# Mutating a nanobody against a Nocardiopsis DUF3168 protein

Our target is a DUF3168 domain-containing protein from Nocardiopsis: MASAAWPLQQAIYQRLAGDTELTAITGVHDEVPEAATYPHVLIGEVVEEPDDSHDNQGLTVAFVLHIWSKYRGYGEIGRILAHLDRLLDRRPLTVDGFELVAIFREHHRMLRDPDPTIRHCPVRYRVWLNKER

We start from this nanobody, numbered sequentially along its chain: QVKLEESGGGLVQAGRSLRLSCAASEHLSSFFYMGWFRQAPGKERESVAVISIRTGSTSYADSVKGRFTISRDNAKKTLYLQMNSLKPEDTAVYYCAADGPDSIDFSSWGQGTQVTVSS

Folding the sequences together gives this model.
Amino acid sequence: MASAAWPLQQAIYQRLAGDTELTAITGVHDEVPEAATYPHVLIGEVVEEPDDSHDNQGLTVAFVLHIWSKYRGYGEIGRILAHLDRLLDRRPLTVDGFELVAIFREHHRMLRDPDPTIRHCPVRYRVWLNKER
Amino acid sequence: QVKLEESGGGLVQAGRSLRLSCAASEHLSSFFYMGWFRQAPGKERESVAVISIRTGSTSYADSVKGRFTISRDNAKKTLYLQMNSLKPEDTAVYYCAADGPDSIDFSSWGQGTQVTVSS
């Protein structure tokens, strides 16, 4: 079974980085930058597993988007999170070599960095894909 | 699979110092948070020190502030805990830990290294 990790990561990056409303308020990165400007969204690890309800043609994939913010309180992260959902939650997405069955947000969690001015919000999405014929 | 391996523990007299090391099988940039935890006999495991790999910022348990210092060497894939002015109550098994992909839990743990502080 061919891996979806790279084409999915590329599709996610293109969707987020190409949206003018999101990029007006945050950076979007697929690698950790040496000198981070805040806020930003970092595309994290993609984890694949075979879909238990199908033979070997389907995949269930989880990925995490990491929101990083220096604002006190939830406002900035909340706005970024709303844009992430607008762009990804239950939305069509073209993933080369695969047919998208579903994509949705599973959960998110507000974390505090040891630096109390920094907030870190991992946001987990689940994707169901079938391999194109 | 991430592997973490602690070293540097031992028996030491109160007031002396030890430096613990934790060698990781991956570059430290694979993690967002790493830390040192300890568990004394009959007690729950407790956080000692945490470092944000991205920011370099650190936090410490109140009982070790000013005495312990967490640091890392990215080139050597190694996390450190400098433990100064050791006290008998610092006696514990010390564990190195790193977070998982969603940063909610520390999901990778070392085997632990014993630190025993005698009076």
């Amino acid at each position: 079974m061919a891996s979806a990790a790279w084409p999915l990561q590329q599709a996610i990056y293109q969707r987020l980085a190409g949206d003018t409303e999101l990029t007006a308020i945050t950076g979007v990165h697929d690698e950790v930058p040496e000198a981070a400007t805040y806020p930003h969204v970092l595309i994290g690890e993609v984890v694949e597993e075979p879909d238990d309800s199908h033979d070997n043609q389907g995949l269930t994939v989880a990925f995490v988007l990491h929101i990083w913010s220096k604002y006190r309180g939830y406002g900035e992260i909340g706005r970024i999170l709303a844009h992430l959902d607008r762009l990804l939650d239950r939305r069509p997405l073209t993933v080369d070599g695969f047919e998208l069955v579903a994509i949705f947000r599973e959960h998110h969690r507000m974390l505090r960095d040891p630096d109390p001015t920094i907030r870190h919000c991992p946001v987990r999405y689940r994707v169901w894909l079938n391999k194109e014929r | 699979q991430v592997k973490l391996e602690e070293s540097g523990g031992g028996l030491v007299q109160a007031g002396r110092s030890l430096r613990l090391s934790c060698a990781a099988s991956e570059h430290l940039s694979s993690f967002f948070y790493m830390g040192w935890f300890r568990q004394a006999p009959g007690k729950e495991r407790e956080s000692v020190a945490v470092i944000s790999i991205r920011t370099g910022s650190t936090s410490y348990a109140d009982s070790v502030k000013g005495r312990f210092t967490i640091s890392r060497d990215n080139a050597k894939k190694t996390l450190y805990l400098q433990m100064n002015s050791l006290k008998p109550e610092d006696t514990a098994v010390y564990y190195c830990a790193a977070d998982g992909p969603d940063s909610i839990d520390f999901s990778s743990w070392g085997q632990g290294t014993q630190v025993t502080v005698s009076s």

Every structure and change in binding here is a computer prediction, not a laboratory measurement.

## R54L

Let's begin in the binder's CDR2 with R54L, where predicted affinity is far lower. The arginine hydrogen-bonds to target H40 and rests against W68. Leucine cannot make that bond, but the mutant has no reliable placement on the target, so we cannot tell which loss matters. We keep arginine.

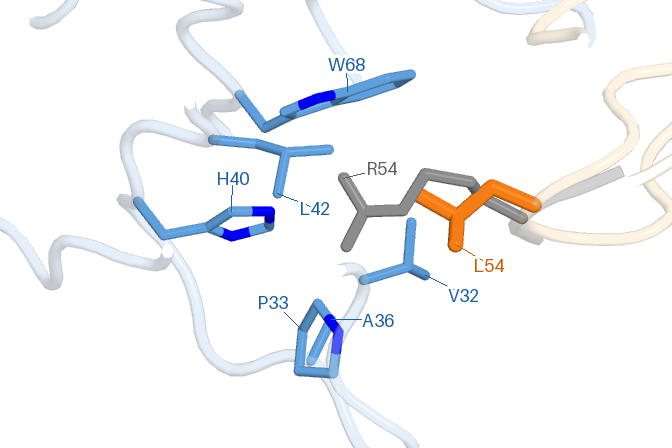
R54L near target H40 and W68, with the old side chain gray, the new one orange and target residues blue. In every panel, a dashed line is a polar contact in that particular model; only those that persist from model to model count as bonds in the text.

## T55V

Next door, T55V gives higher predicted affinity and becomes the running best. Valine is threonine's shape with a methyl replacing the hydroxyl, so it gives up a hydrogen bond to target D113 while still touching D113 and I118. Binder S57 now hydrogen-bonds to D113 and the D115 backbone, which may more than compensate.

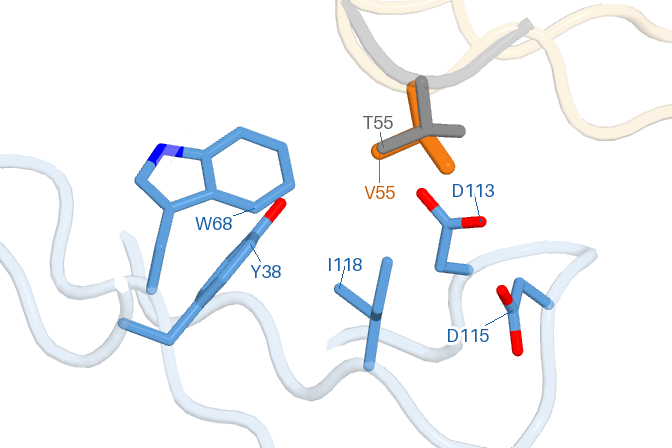
T55V with target D113, D115 and I118.

## D99L

With D99L in CDR3, predicted affinity is far higher. The aspartate has no steady partner, and leucine only grazes target L111, so direct contact explains little. Perhaps shedding a charge helps the neighbors settle: binder Y33 gains a hydrogen bond to target D113, and binder V50 meets P114, although a few other contacts go. The running best is now T55V+D99L.

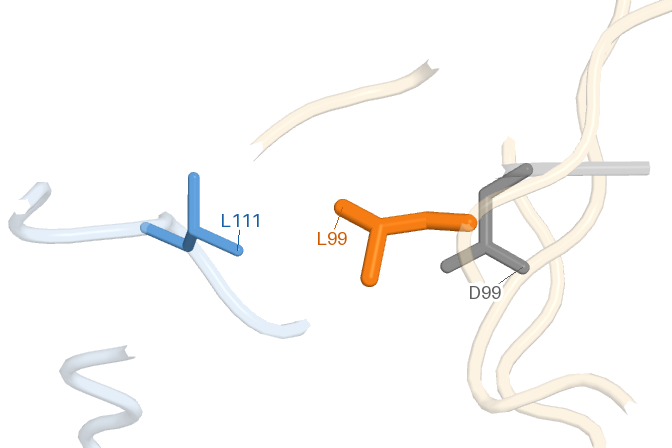
D99L beside target L111.

## R54P

Back in CDR2, R54P sends predicted affinity far lower. In the running best, the arginine lies against target V32. Proline, short and restrictive to the backbone, meets H66 instead, and the nanobody shifts. Binder F32 leaves target L42 and W68 for L111 and P122, suggesting that arginine helps hold the binder's orientation.

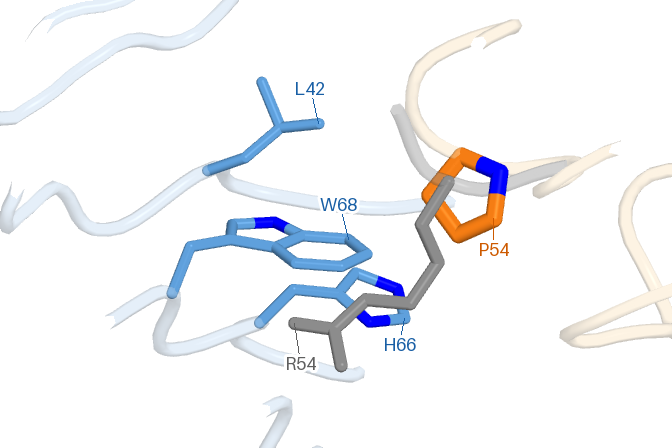
R54P near target L42, H66 and W68, with the old binder overlaid on the new pose.

## Y33N

Turning to CDR1, we find lower predicted affinity for Y33N. Tyrosine hydrogen-bonds to target D113 and H120 and lies against both, as well as P114. Asparagine retains only P114. It is polar, but probably too short to reach the other partners.

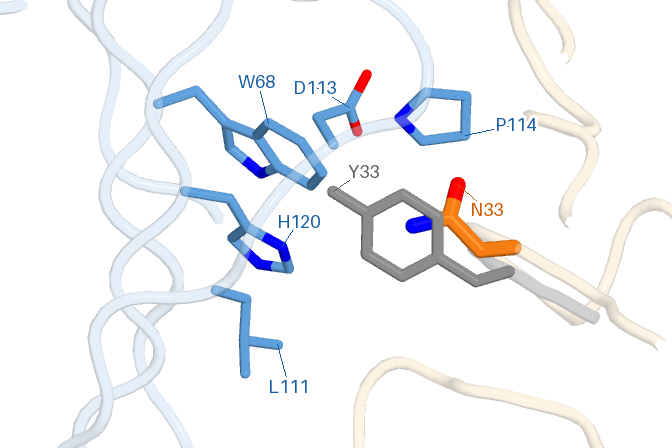
Y33N with target D113, P114 and H120.

## F32L

One position earlier, F32L leaves predicted affinity about the same. Phenylalanine covers L42, H66 and W68 on the target's strands. Leucine keeps the last two, while binder Y33 adds a hydrogen bond to W68. The ring seems dispensable, but with no gain, F32 stays.

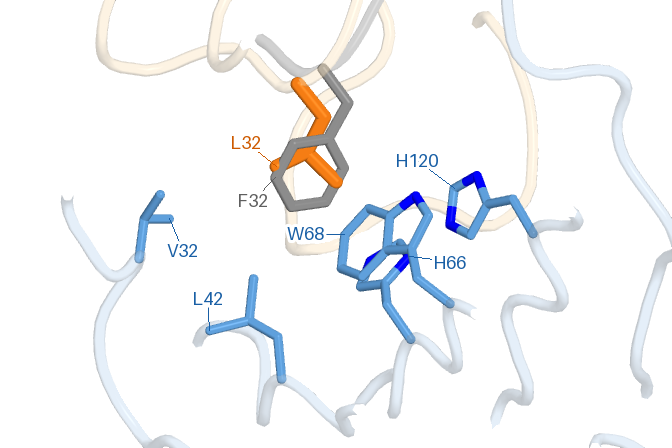
F32L facing target L42, H66 and W68.

## Y33M

Predicted affinity is lower for Y33M than for the running best. Methionine merely brushes target L111, R112, P114 and H120, and tyrosine's hydrogen bonds disappear. A flexible, greasy chain is apparently a poor substitute for a flat ring with a hydroxyl.

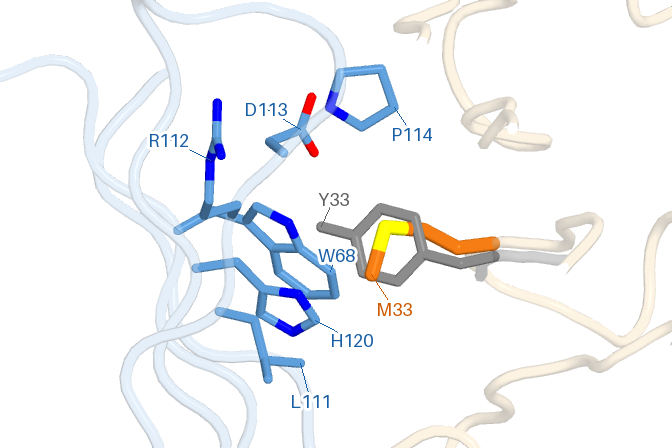
Y33M among target L111, R112, P114 and H120.

## R54L with T55V+D99L

Now R54L comes on top of T55V+D99L, and predicted affinity is far lower. Leucine trades arginine's contact with target V32 for H66 and W68. The binder moves much as it does with proline, and its F32 again leaves target L42 and W68. New hydrophobic contacts, it seems, need not make up for the ones they displace.

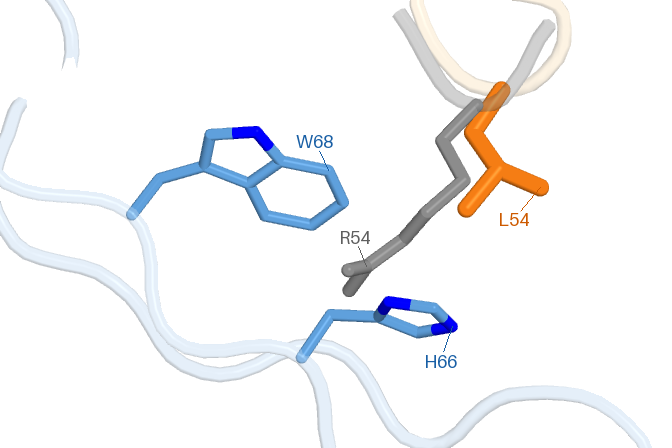
R54L near target H66 and W68, with the old binder superimposed on the new pose.

## S57T

S57T, in CDR2, makes little difference to predicted affinity. Serine and threonine both sit against P114 and D115 in a target loop. The extra methyl finds no new partner, and we stay with serine.

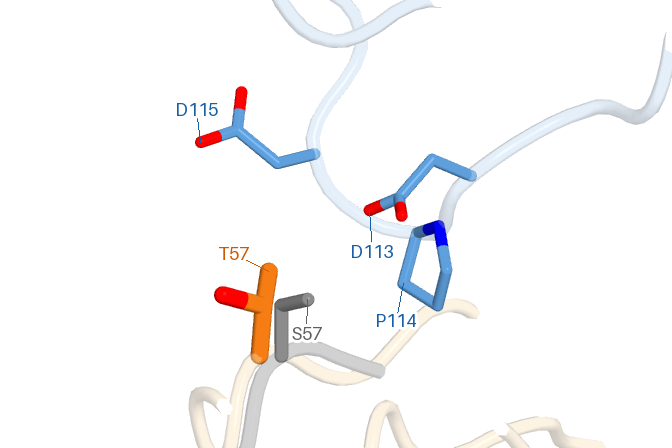
S57T alongside target D113, P114 and D115.

## I104L

In CDR3, the I104L mutant roughly matches the running best in predicted affinity. Isoleucine nestles among V64, H107, R109, P122 and R124 on the target's strands. Leucine keeps them all and adds V123. This patch appears to accept either branched hydrophobic shape, and I104 remains.

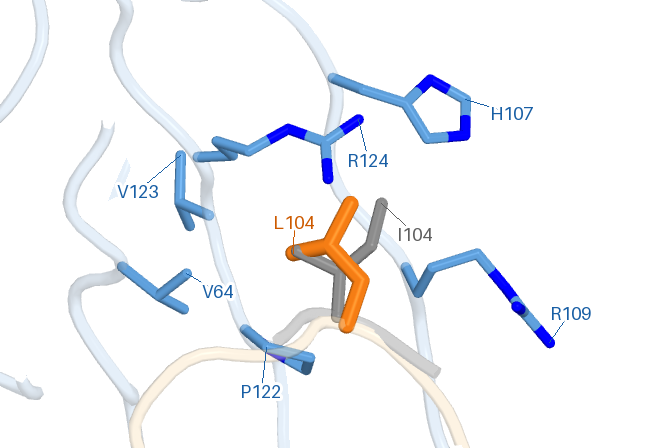
I104L with target V64, H107, R109, P122, V123 and R124.

## R54V

What about R54V? Predicted affinity is far lower. Arginine's contact with target V32 goes, and valine finds no lasting replacement. Like leucine and proline, it lacks both arginine's reach and its charged tip, so we cannot separate those explanations.

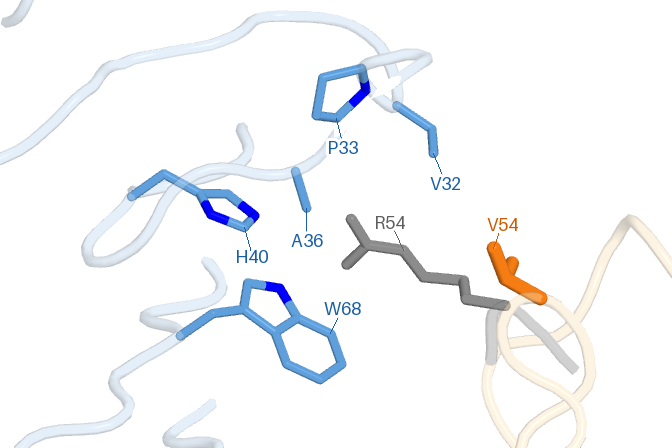
R54V near target V32, H40 and W68.

## S59L

Predicted affinity holds about level with S59L in CDR2. Serine already touches target P114, and the larger leucine reaches R112 too. An added contact is not automatically a gain, and this mutation is not carried forward.

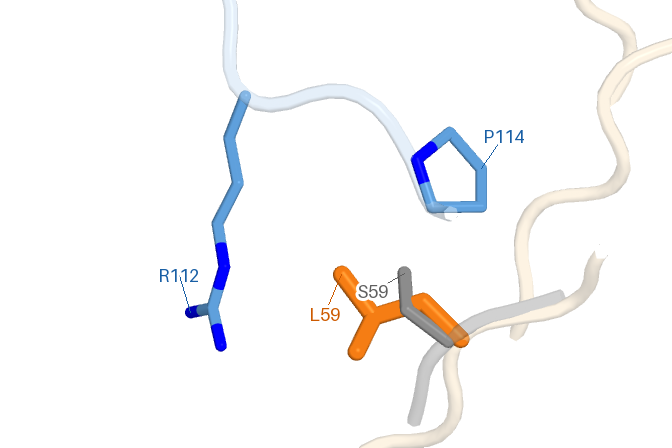
S59L beside target R112 and P114.

## Y33K

Y33K comes out lower in predicted affinity. Yet lysine preserves the contacts with target D113, P114 and H120, including the H120 hydrogen bond. It even forms a salt bridge to D113 and bonds to the R112 backbone. These contacts don't explain the drop. Considering asparagine and methionine too, we might infer that tyrosine's rigid ring matters.

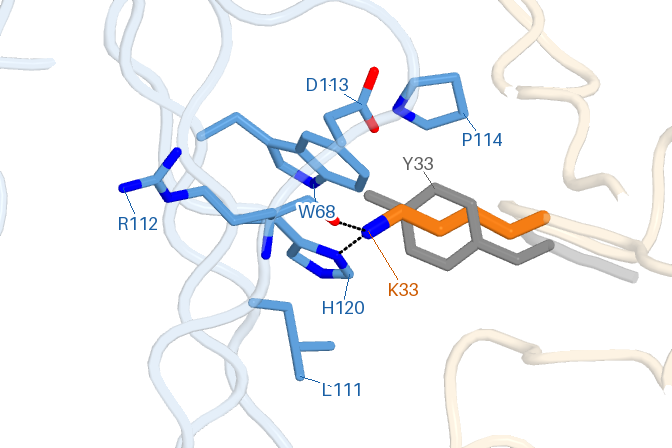
Y33K with target R112, D113, P114 and H120.

## D102N

For D102N in CDR3, predicted affinity is essentially unchanged. The aspartate touches target V47 and sits near E45, another negative charge. Neutral asparagine keeps V47, settles against E45 and hydrogen-bonds to its backbone. That looks like friendlier chemistry, but perhaps the repulsion costs little to begin with. We keep D102.

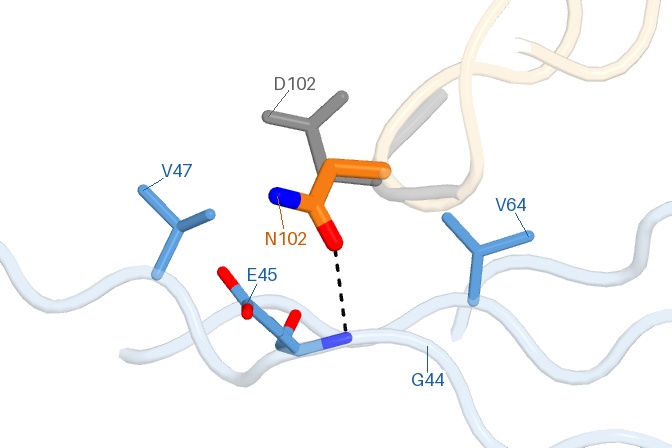
D102N next to target E45 and V47.

## F32M

F32M, in CDR1, has far lower predicted affinity. Methionine holds on to target H66 but loses both L42 and W68, and new contacts from binder CDR2 do not rescue it. Recall that leucine also loses L42, yet keeps W68 and is tolerated. The comparison points to W68 as the likely key partner.

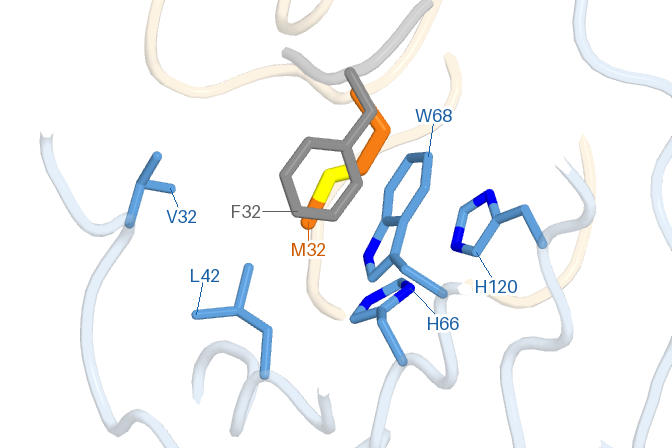
F32M facing target L42, H66 and W68.

## D105E

With D105E in CDR3, we see about the same predicted affinity. Either acid forms a salt bridge with target R109, so the pairing seems to tolerate a longer side chain. Aspartate stays.

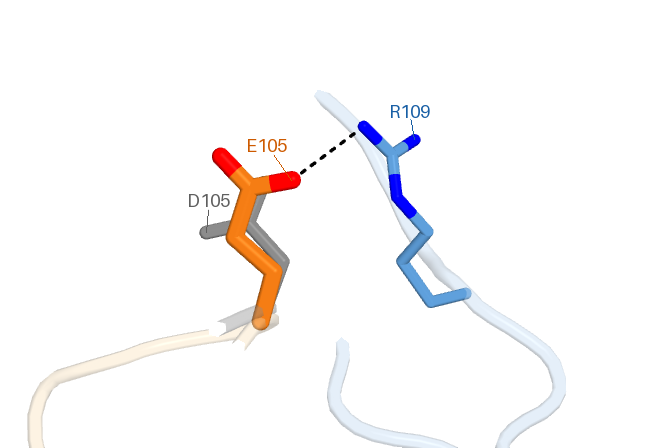
D105E opposite target R109.

## What this target wants

The best design overall is T55V+D99L, with a confidently modelled interface and far higher predicted affinity than the start.

Here is its sequence: QVKLEESGGGLVQAGRSLRLSCAASEHLSSFFYMGWFRQAPGKERESVAVISIRVGSTSYADSVKGRFTISRDNAKKTLYLQMNSLKPEDTAVYYCAALGPDSIDFSSWGQGTQVTVSS

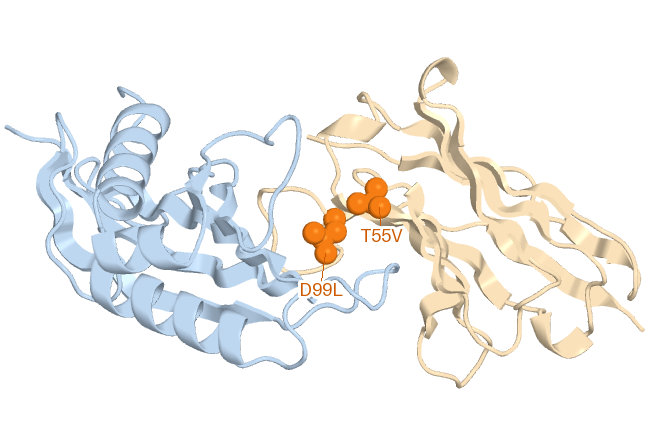
The final complex, with the target pale blue, the binder pale orange and the T55V and D99L side chains as orange spheres.

So what do the predictions favor? At binder positions 55 and 99, they prefer valine and leucine to the original polar residues. Each helps in its own step, possibly by improving how neighboring residues meet the target loop from L111 to D115.

Binder positions 32, 33 and 54 appear to carry the interface. The predictions favor a hydrophobic side chain at 32 that reaches target W68, either phenylalanine or leucine. They favor tyrosine at 33, spanning target D113, P114 and H120, and arginine at 54, even though its visible contact is modest.

In CDR3, isoleucine or leucine at 104 suits the target's strands, and either acid at 105 pairs with target R109. Binder positions 57, 59 and 102 tolerate the mutations we see here without benefit.

What the predictions tell us to avoid is methionine at 32, asparagine, methionine or lysine at 33, and shorter nonpolar residues in place of R54.